Scientist: The target is a bacterial 8-oxo-dGTP diphosphatase, with this sequence: MTDEQTKPVVKVVAGILCRDQKVLLARRPAGDPLAGFWEFPGGKVEPGETPQRALERELDEEFGVKVRAGDFLASRLHSYPDRTIELVVYWATIEGEIAELNAHDDVAWVSPTDLEHYPLAPADEFLKEILLVRSWGSDAIAATQEEASC

The starting design is a 67-residue minibinder: EEEEDDDDDDDDEAIEYLIYILEDAAENGTLTPAKREIFRERLEEYEDKVDSEKIAEYWELLDEVSQ

Here is the predicted structure of the unmutated complex.
Amino acid sequence: MTDEQTKPVVKVVAGILCRDQKVLLARRPAGDPLAGFWEFPGGKVEPGETPQRALERELDEEFGVKVRAGDFLASRLHSYPDRTIELVVYWATIEGEIAELNAHDDVAWVSPTDLEHYPLAPADEFLKEILLVRSWGSDAIAATQEEASC
Amino acid sequence: EEEEDDDDDDDDEAIEYLIYILEDAAENGTLTPAKREIFRERLEEYEDKVDSEKIAEYWELLDEVSQ
Repeated sequence: MTDEQTKPVVKVVAGILCRDQKVLLARRPAGDPLAGFWEFPGGKVEPGETPQRALERELDEEFGVKVRAGDFLASRLHSYPDRTIELVVYWATIEGEIAELNAHDDVAWVSPTDLEHYPLAPADEFLKEILLVRSWGSDAIAATQEEASC
Repeated sequence: EEEEDDDDDDDDEAIEYLIYILEDAAENGTLTPAKREIFRERLEEYEDKVDSEKIAEYWELLDEVSQ
């Protein structure tokens, strides 16, 4: 018996942009149902596009900045009444400074330990624990890793 | 684009989405004071834009989960 889900599946990529031991969050703008919630930025993956390329394209459009996608971090299916989101998450680095805010009304560079102070959109909540564990789970090694991944 | 083919009443869709995520946050234990304030602000924004029954449902839920 095959899986009987008939809802569309939408693949979405999000980036964990690391710089100086912090990650980038962006706040949903006024007029959005989740206005005031923060999220890890990203967007839909287009047909024929890799998630990494989608991430780099979306962040250029949203922030006017070049981003280099790195290693895969996690993925998760999240079901809503009308669709299923396949969220795929990658590490990334930023080349330069954020020049525009075309899709969000604010940004913040936040340490993993301070993420708990930010009201994250529901689909992104699972990343708080992952990022915190990654930061502490390899504490002795994490200090050296921050140069390589963050 | 793919969904919401009705693509008409954003306010009704927004409040239904807010109810859904409020319930989810309460069940998962992720409803922080900061989130409750955001939900309250959104409720105030939509209070006179959507059906009174939906608003009452949202207020009732927000009150329950705020304690």

Where do they meet?

Colleague: The target's site includes a stretch from Asp32 to Phe37, another from His78 to Pro81, and a third from Glu116 to Pro122, with Glu125 and Lys128 in an adjoining helix. The binder lays two helices across this surface. None of these binders has been made or assayed, so every structure and outcome is a prediction.

Scientist: The first mutant is R42L, in the binder's second helix. What does it do?

Colleague: Arg42 rests against the target's Ala35 and hydrogen-bonds to its backbone. With leucine there, the mutant ranks far lower than the start. It has no reliable placement on the target, so new contacts can't be read. Leucine's side chain lacks both arginine's reach and its hydrogen-bond donors, which may be the cause.

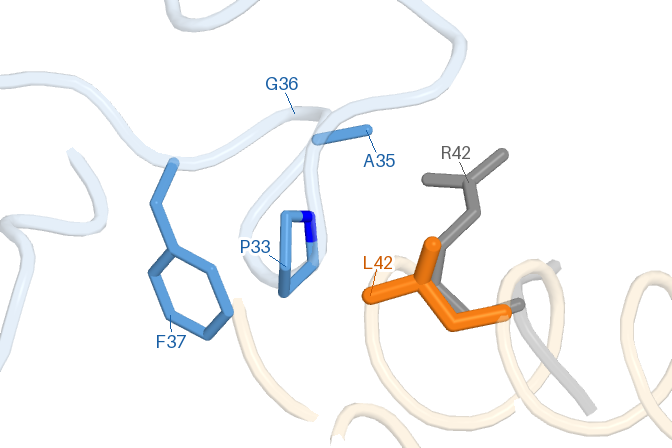
R42L near target Pro33, Ala35, Gly36 and Phe37, with the old side chain gray, the new one orange and target residues blue. Each close-up shows one of several predicted models, with close polar atoms joined by dashes; the text goes by what most predictions agree on, which may be fewer bonds.

Scientist: What about E3Y, in the loop at the binder's N-terminus?

Colleague: Glu3 has no lasting contact with the target, and the mutant ranks about level with the start. Tyrosine finds no partner either. The binder's Arg42 loses its hydrogen bond to Ala35 here, which suggests that this bond is only part of what arginine offers.

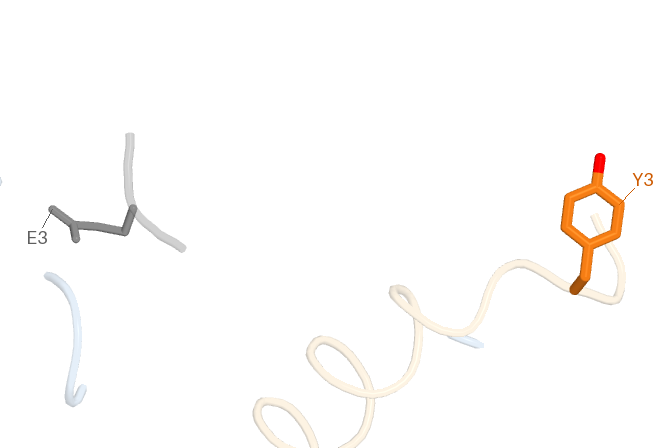
E3Y, with the old binder laid onto the new pose and no target residue close enough to draw.

Scientist: And R42A, shortening the arginine that meets the target's Ala35?

Colleague: That is predicted to destabilize the complex, though less than leucine. Ala42 makes no steady contact, while the binder's Ile21 picks up the target's Phe37. The extra packing apparently can't replace the arginine.

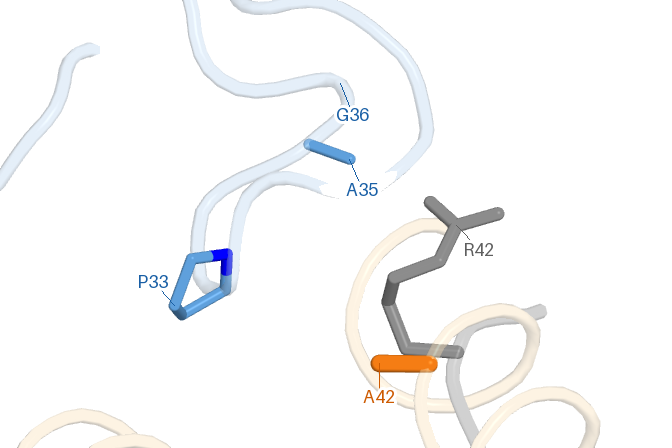
R42A beside target Pro33, Ala35 and Gly36.

Scientist: How does E3W+I21R+F39W fare?

Colleague: Glu3 is away from the interface, Ile21 in the first helix touches the target's Pro122, and Phe39 in the second touches its Phe37. The mutant ranks far lower, with no dependable bound arrangement. A charge in a nonpolar patch or an oversized ring could be responsible, but the edits can't be separated.

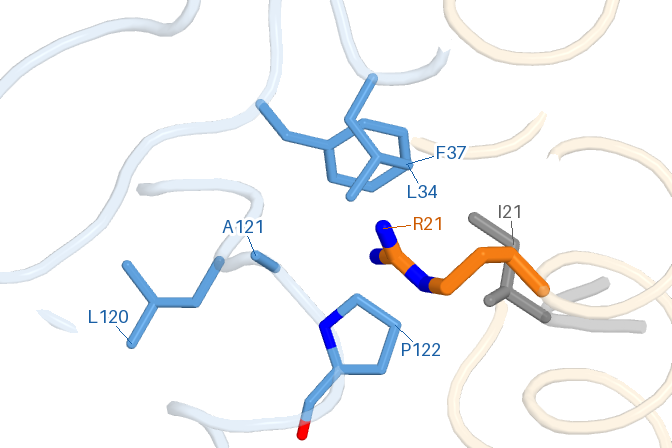
I21R, laid onto the earlier design's pose, among target Leu34, Phe37, Leu120, Ala121 and Pro122.

Scientist: What happens with R42P, again at the contact with the target's Ala35?

Colleague: It is predicted to destabilize the complex greatly, and the binder's position becomes uncertain. Proline removes arginine's hydrogen-bond donors and has no backbone NH, so it probably disturbs the second helix as well.

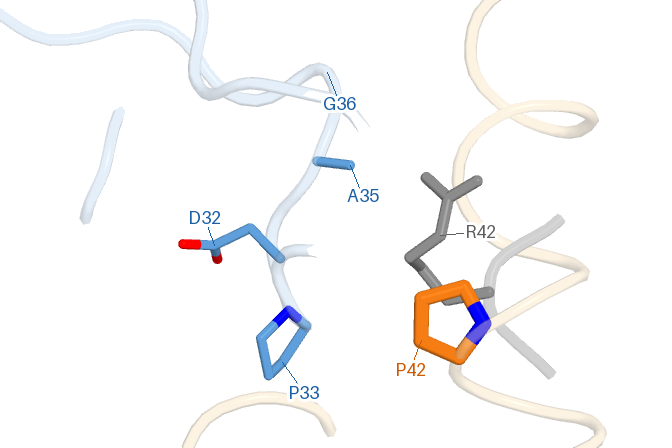
R42P with target Asp32, Pro33, Ala35 and Gly36.

Scientist: And L18V, in the first helix?

Colleague: Leu18 only grazes the target's Pro33 and Leu34. This mutant ranks lower. Val18 brushes Pro33 alone, and the binder's Tyr17 trades its packing on Leu34 for a hydrogen bond to the target's Asp82. That may be a poor exchange, and valine also suits helices less well than leucine.

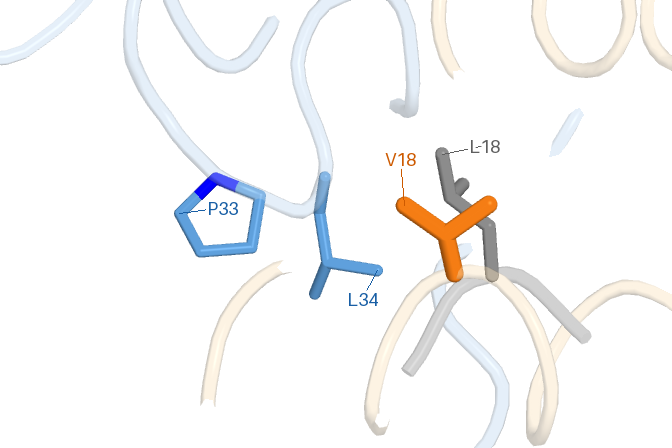
L18V next to target Pro33 and Leu34.

Scientist: What does Y17F do next door?

Colleague: Tyr17 lies against the target's Pro33, Leu34 and Tyr80. Removing its hydroxyl is predicted to stabilize the complex, making this the best design so far. Phe17 keeps those partners and adds Pro81, while the binder's Arg42 gains a hydrogen bond to the backbone of Pro33. A plain ring probably fits this largely nonpolar patch better because it has no hydroxyl to strip of water.

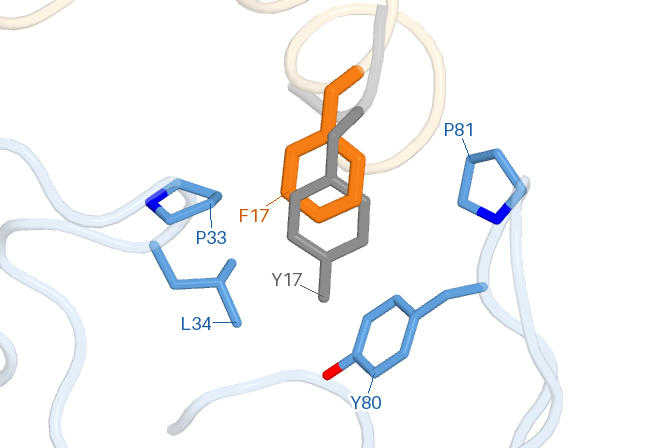
Y17F among target Pro33, Leu34, Tyr80 and Pro81.

Scientist: With Phe17 carried forward, what about I38V?

Colleague: Ile38, in the second helix, covers the target's Gly36, Phe37 and Pro119. The mutant ranks higher and becomes the best design so far. Valine touches the same residues, so the contacts don't explain the gain. Perhaps the smaller side chain sits more comfortably.

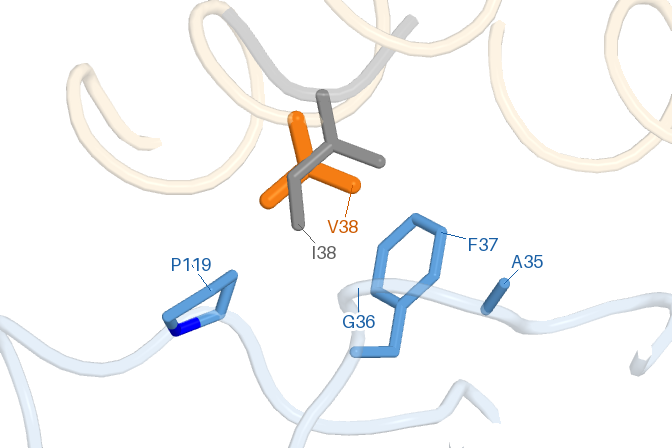
I38V facing target Ala35, Gly36, Phe37 and Pro119.

Scientist: On top of Y17F+I38V, how does N28K do?

Colleague: Asn28, in the first helix, has no regular partner on the target. The ranking is essentially unchanged, and the edit isn't kept. Lysine just skims the target's His78, probably too lightly to matter.

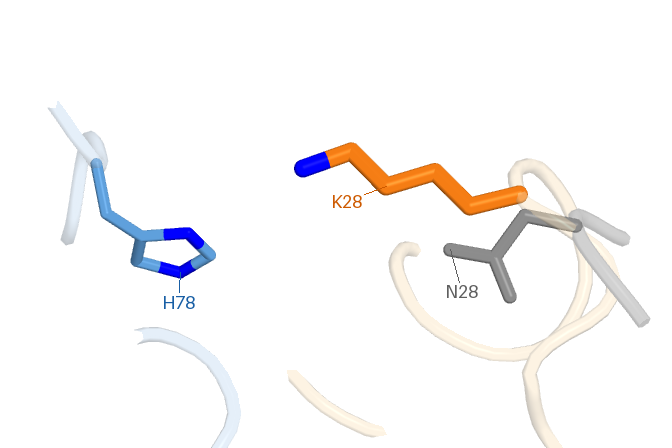
N28K near target His78.

Scientist: And A25Y, in the same helix?

Colleague: Ala25 makes no steady target contact. Tyrosine there ranks lower than the best design so far. It packs against the target's Phe37 and Pro122 and hydrogen-bonds to the backbone of Leu120. However, the binder's Lys35 loses its own bond to that backbone and sits near the target's like-charged Lys128, and the binder's Ile21 loses Phe37. The new contacts seem to come at the expense of existing ones.

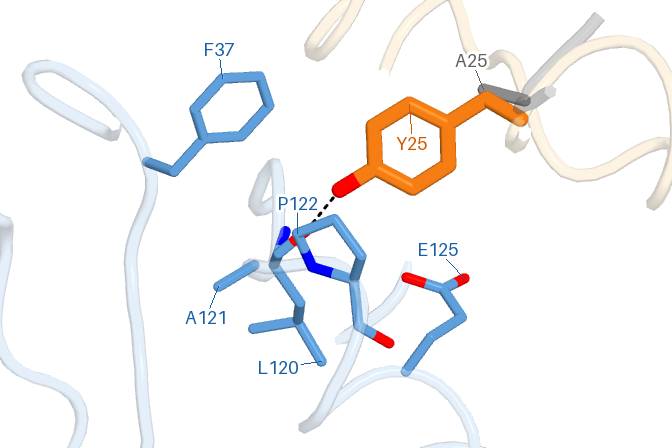
A25Y with target Phe37, Leu120, Ala121, Pro122 and Glu125.

Scientist: What about I19M+A25Y+A34P?

Colleague: Ile19, in the first helix, lacks a steady contact just as Ala25 does, while Ala34, early in the second helix, touches the target's Pro119. Together the edits are predicted to stabilize the complex, and all three join the best design so far. Pro34 keeps Pro119 and adds the target's His117, and Met19 stays off the interface. Tyr25 makes the same contacts as before, with the same losses at Ile21 and Lys35. Since A25Y alone ranks lower, the difference lies with I19M, A34P or both. Proline is plausible, as it can steady the start of a helix, but nothing isolates it.

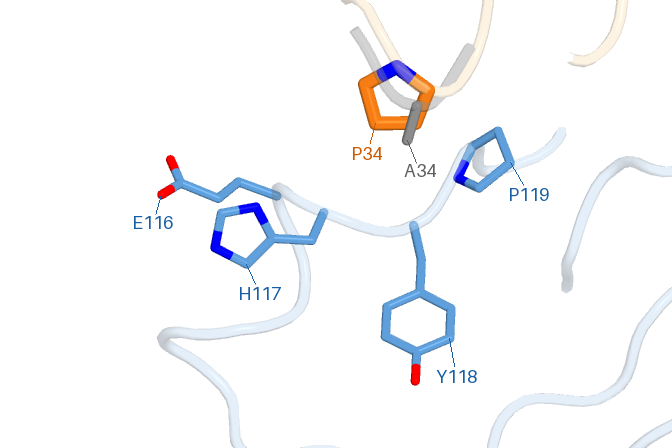
A34P beside target Glu116, His117, Tyr118 and Pro119.

Scientist: From there, what does L18N+Y25L+K35M do?

Colleague: Leu18 now lightly touches the target's Pro33 and Phe37, and Tyr25 has the contacts just described. Lys35 lies along the target's Phe37 and Pro119 and forms a salt bridge with Glu125, close to Lys128. The mutant ranks far lower. Asn18 hydrogen-bonds to the backbone of Pro33, Leu25 retains only Pro122, and Met35 keeps the packing without the charge. Losing the salt bridge and tyrosine's contacts probably outweighs the new bond and any relief from repulsion, though no single edit can be blamed.

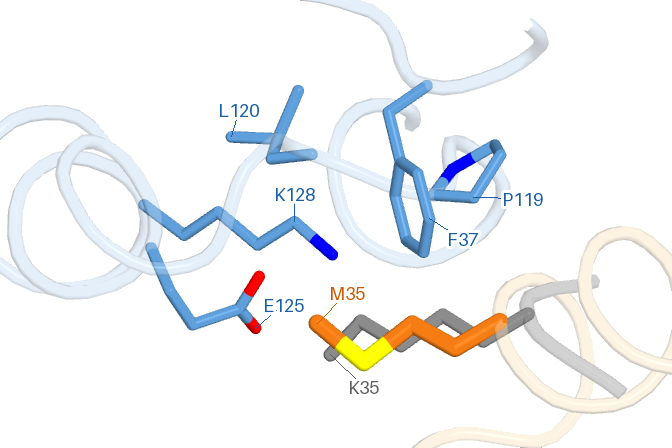
K35M with target Phe37, Pro119, Leu120, Glu125 and Lys128.

Scientist: How about A14N, in the first helix?

Colleague: Ala14 touches the target's Pro33 in the starting design but has no steady contact in the best design so far. Asparagine is predicted to destabilize the complex markedly. It meets Pro33, while the binder's Tyr20 gains the target's Tyr80 and the binder's Tyr25 loses Phe37. The larger residue may shift or weaken the helix, although these contact changes look small for such a drop.

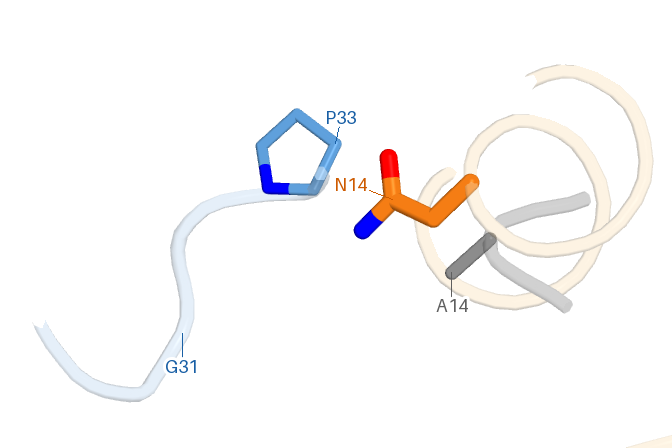
A14N near target Gly31 and Pro33.

Scientist: And I21V?

Colleague: Ile21 now sits against the target's Tyr80 and Pro122. The mutant ranks lower. Val21 keeps Pro122 but exchanges Tyr80 for Leu34, and the binder's Tyr20 gains a hydrogen bond to the backbone of the target's Ser79. Isoleucine's extra carbon probably fills this space better.

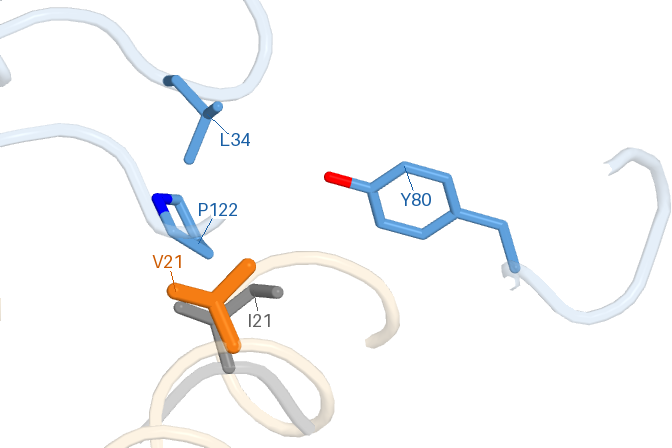
I21V among target Leu34, Tyr80 and Pro122.

Scientist: What comes of T30Y+P34Y+R42N?

Colleague: Thr30, in the loop between the helices, touches the target's Glu125. Pro34 meets the target's His117 and Pro119, and Arg42 bonds to the backbone of its Pro33 and Ala35. The combination ranks far lower, and no trustworthy pose emerges. Losing arginine fits the earlier results at position 42, but the two bulky tyrosines may contribute.

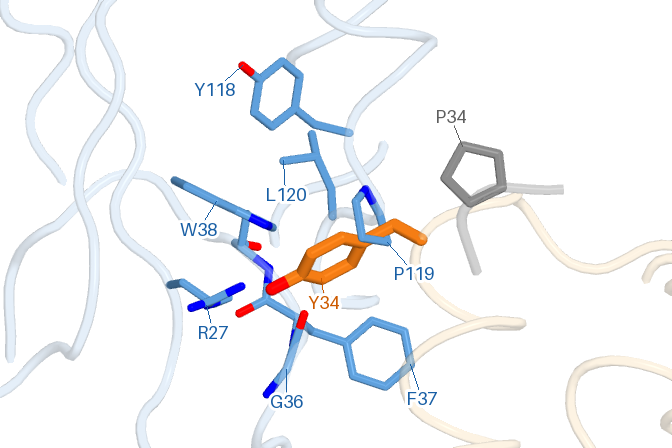
P34Y, laid onto the earlier design's pose, with target residues including Phe37, Trp38, Tyr118 and Pro119.

Scientist: And the charge reversal D5R?

Colleague: Asp5 lies in the binder's acidic N-terminal loop, without a steady target contact. The ranking hardly moves, so aspartate stays. Arg5 finds no partner either, presumably because it is too far from the site.

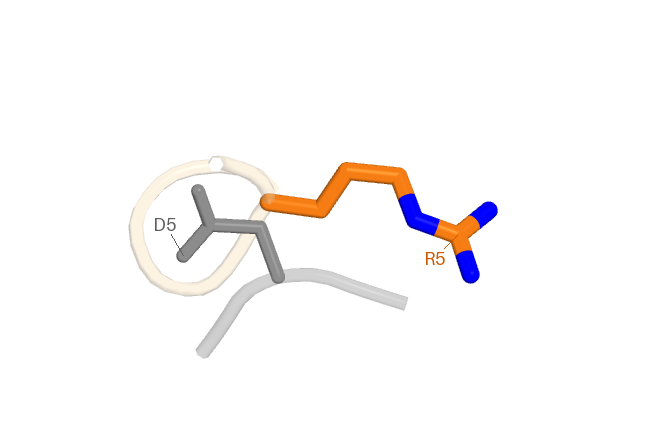
D5R, with no target residue close enough to draw.

Scientist: What does F17Y do in the present design?

Colleague: Phe17 contacts the target's Pro33, Leu34, Tyr80 and Pro81. Restoring the hydroxyl is predicted to destabilize the complex severely, leaving no well-defined placement. The direction agrees with Y17F. The starting design does accommodate tyrosine, so the intervening edits may leave less room for it.

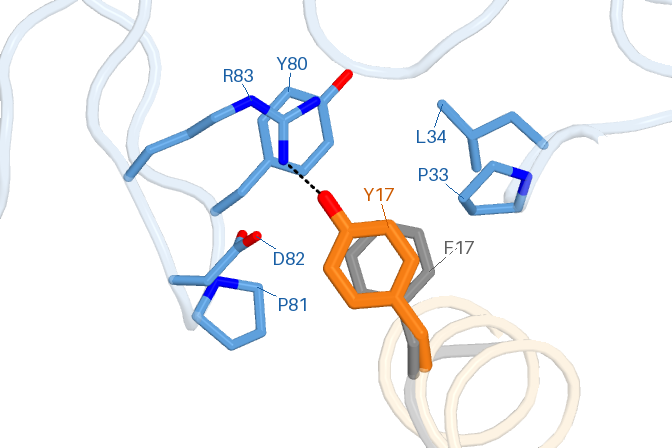
F17Y with target Pro33, Leu34, Tyr80, Pro81, Asp82 and Arg83.

Scientist: And R42Y?

Colleague: Arg42 rests on the target's Ala35 and bonds to the backbone there and at Pro33. Tyrosine ranks far lower, and the binder can't be placed with confidence. A rigid ring with one hydroxyl probably can't mimic a flexible side chain that donates several hydrogen bonds.

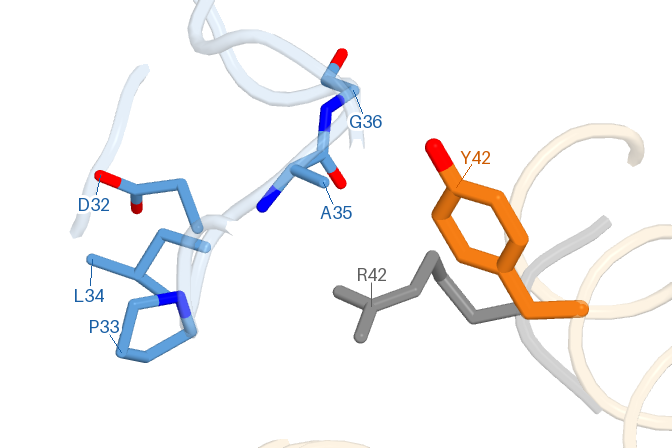
R42Y, laid onto the earlier design's pose, beside target Asp32, Pro33, Leu34, Ala35 and Gly36.

Scientist: Which design is best overall?

Colleague: The one carrying Y17F+I19M+A25Y+A34P+I38V. It ranks far higher than the start, and its interface is predicted with confidence. Its sequence is: EEEEDDDDDDDDEAIEFLMYILEDYAENGTLTPPKREVFRERLEEYEDKVDSEKIAEYWELLDEVSQ

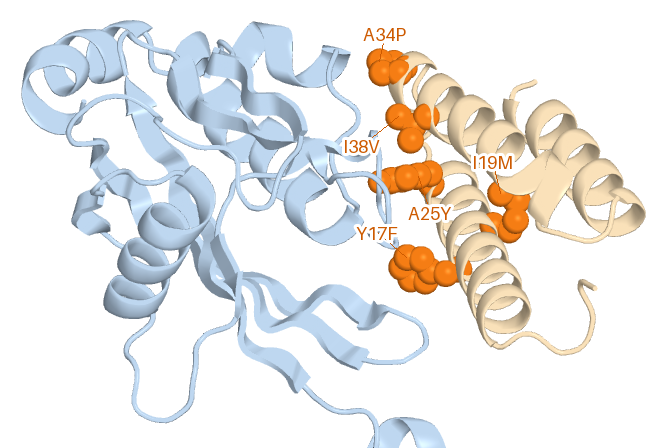
The whole final complex, with the target pale blue, the binder pale orange and side chains that differ from the start as orange spheres.

Scientist: So what does this target want from a binder?

Colleague: On the binder's first helix, the predictions favor nonpolar packing: phenylalanine at 17 against the target's Pro33, Leu34, Tyr80 and Pro81, and isoleucine at 21 against its Tyr80 and Pro122. A small alanine at 14 and leucine at 18 are preferred alongside them. Tyrosine at 25 reaches the target's Phe37, Pro122 and Leu120 backbone, but is favored only in the mutant that also brings Met19 and Pro34.

On the second helix, they favor that proline and a compact valine at 38 over the target's Pro119, with Phe39 retained against its Phe37. Arginine at 42, bonding to the target's loop backbone, outranks every replacement tried. Lysine at 35 is probably worth keeping for its salt bridge to the target's Glu125, though that evidence comes from combined edits.

The predictions argue against a hydroxyl at 17, asparagine at 14, valine at 18 or 21, and giving up Arg42. The single edits in the binder's N-terminal loop make little predicted difference.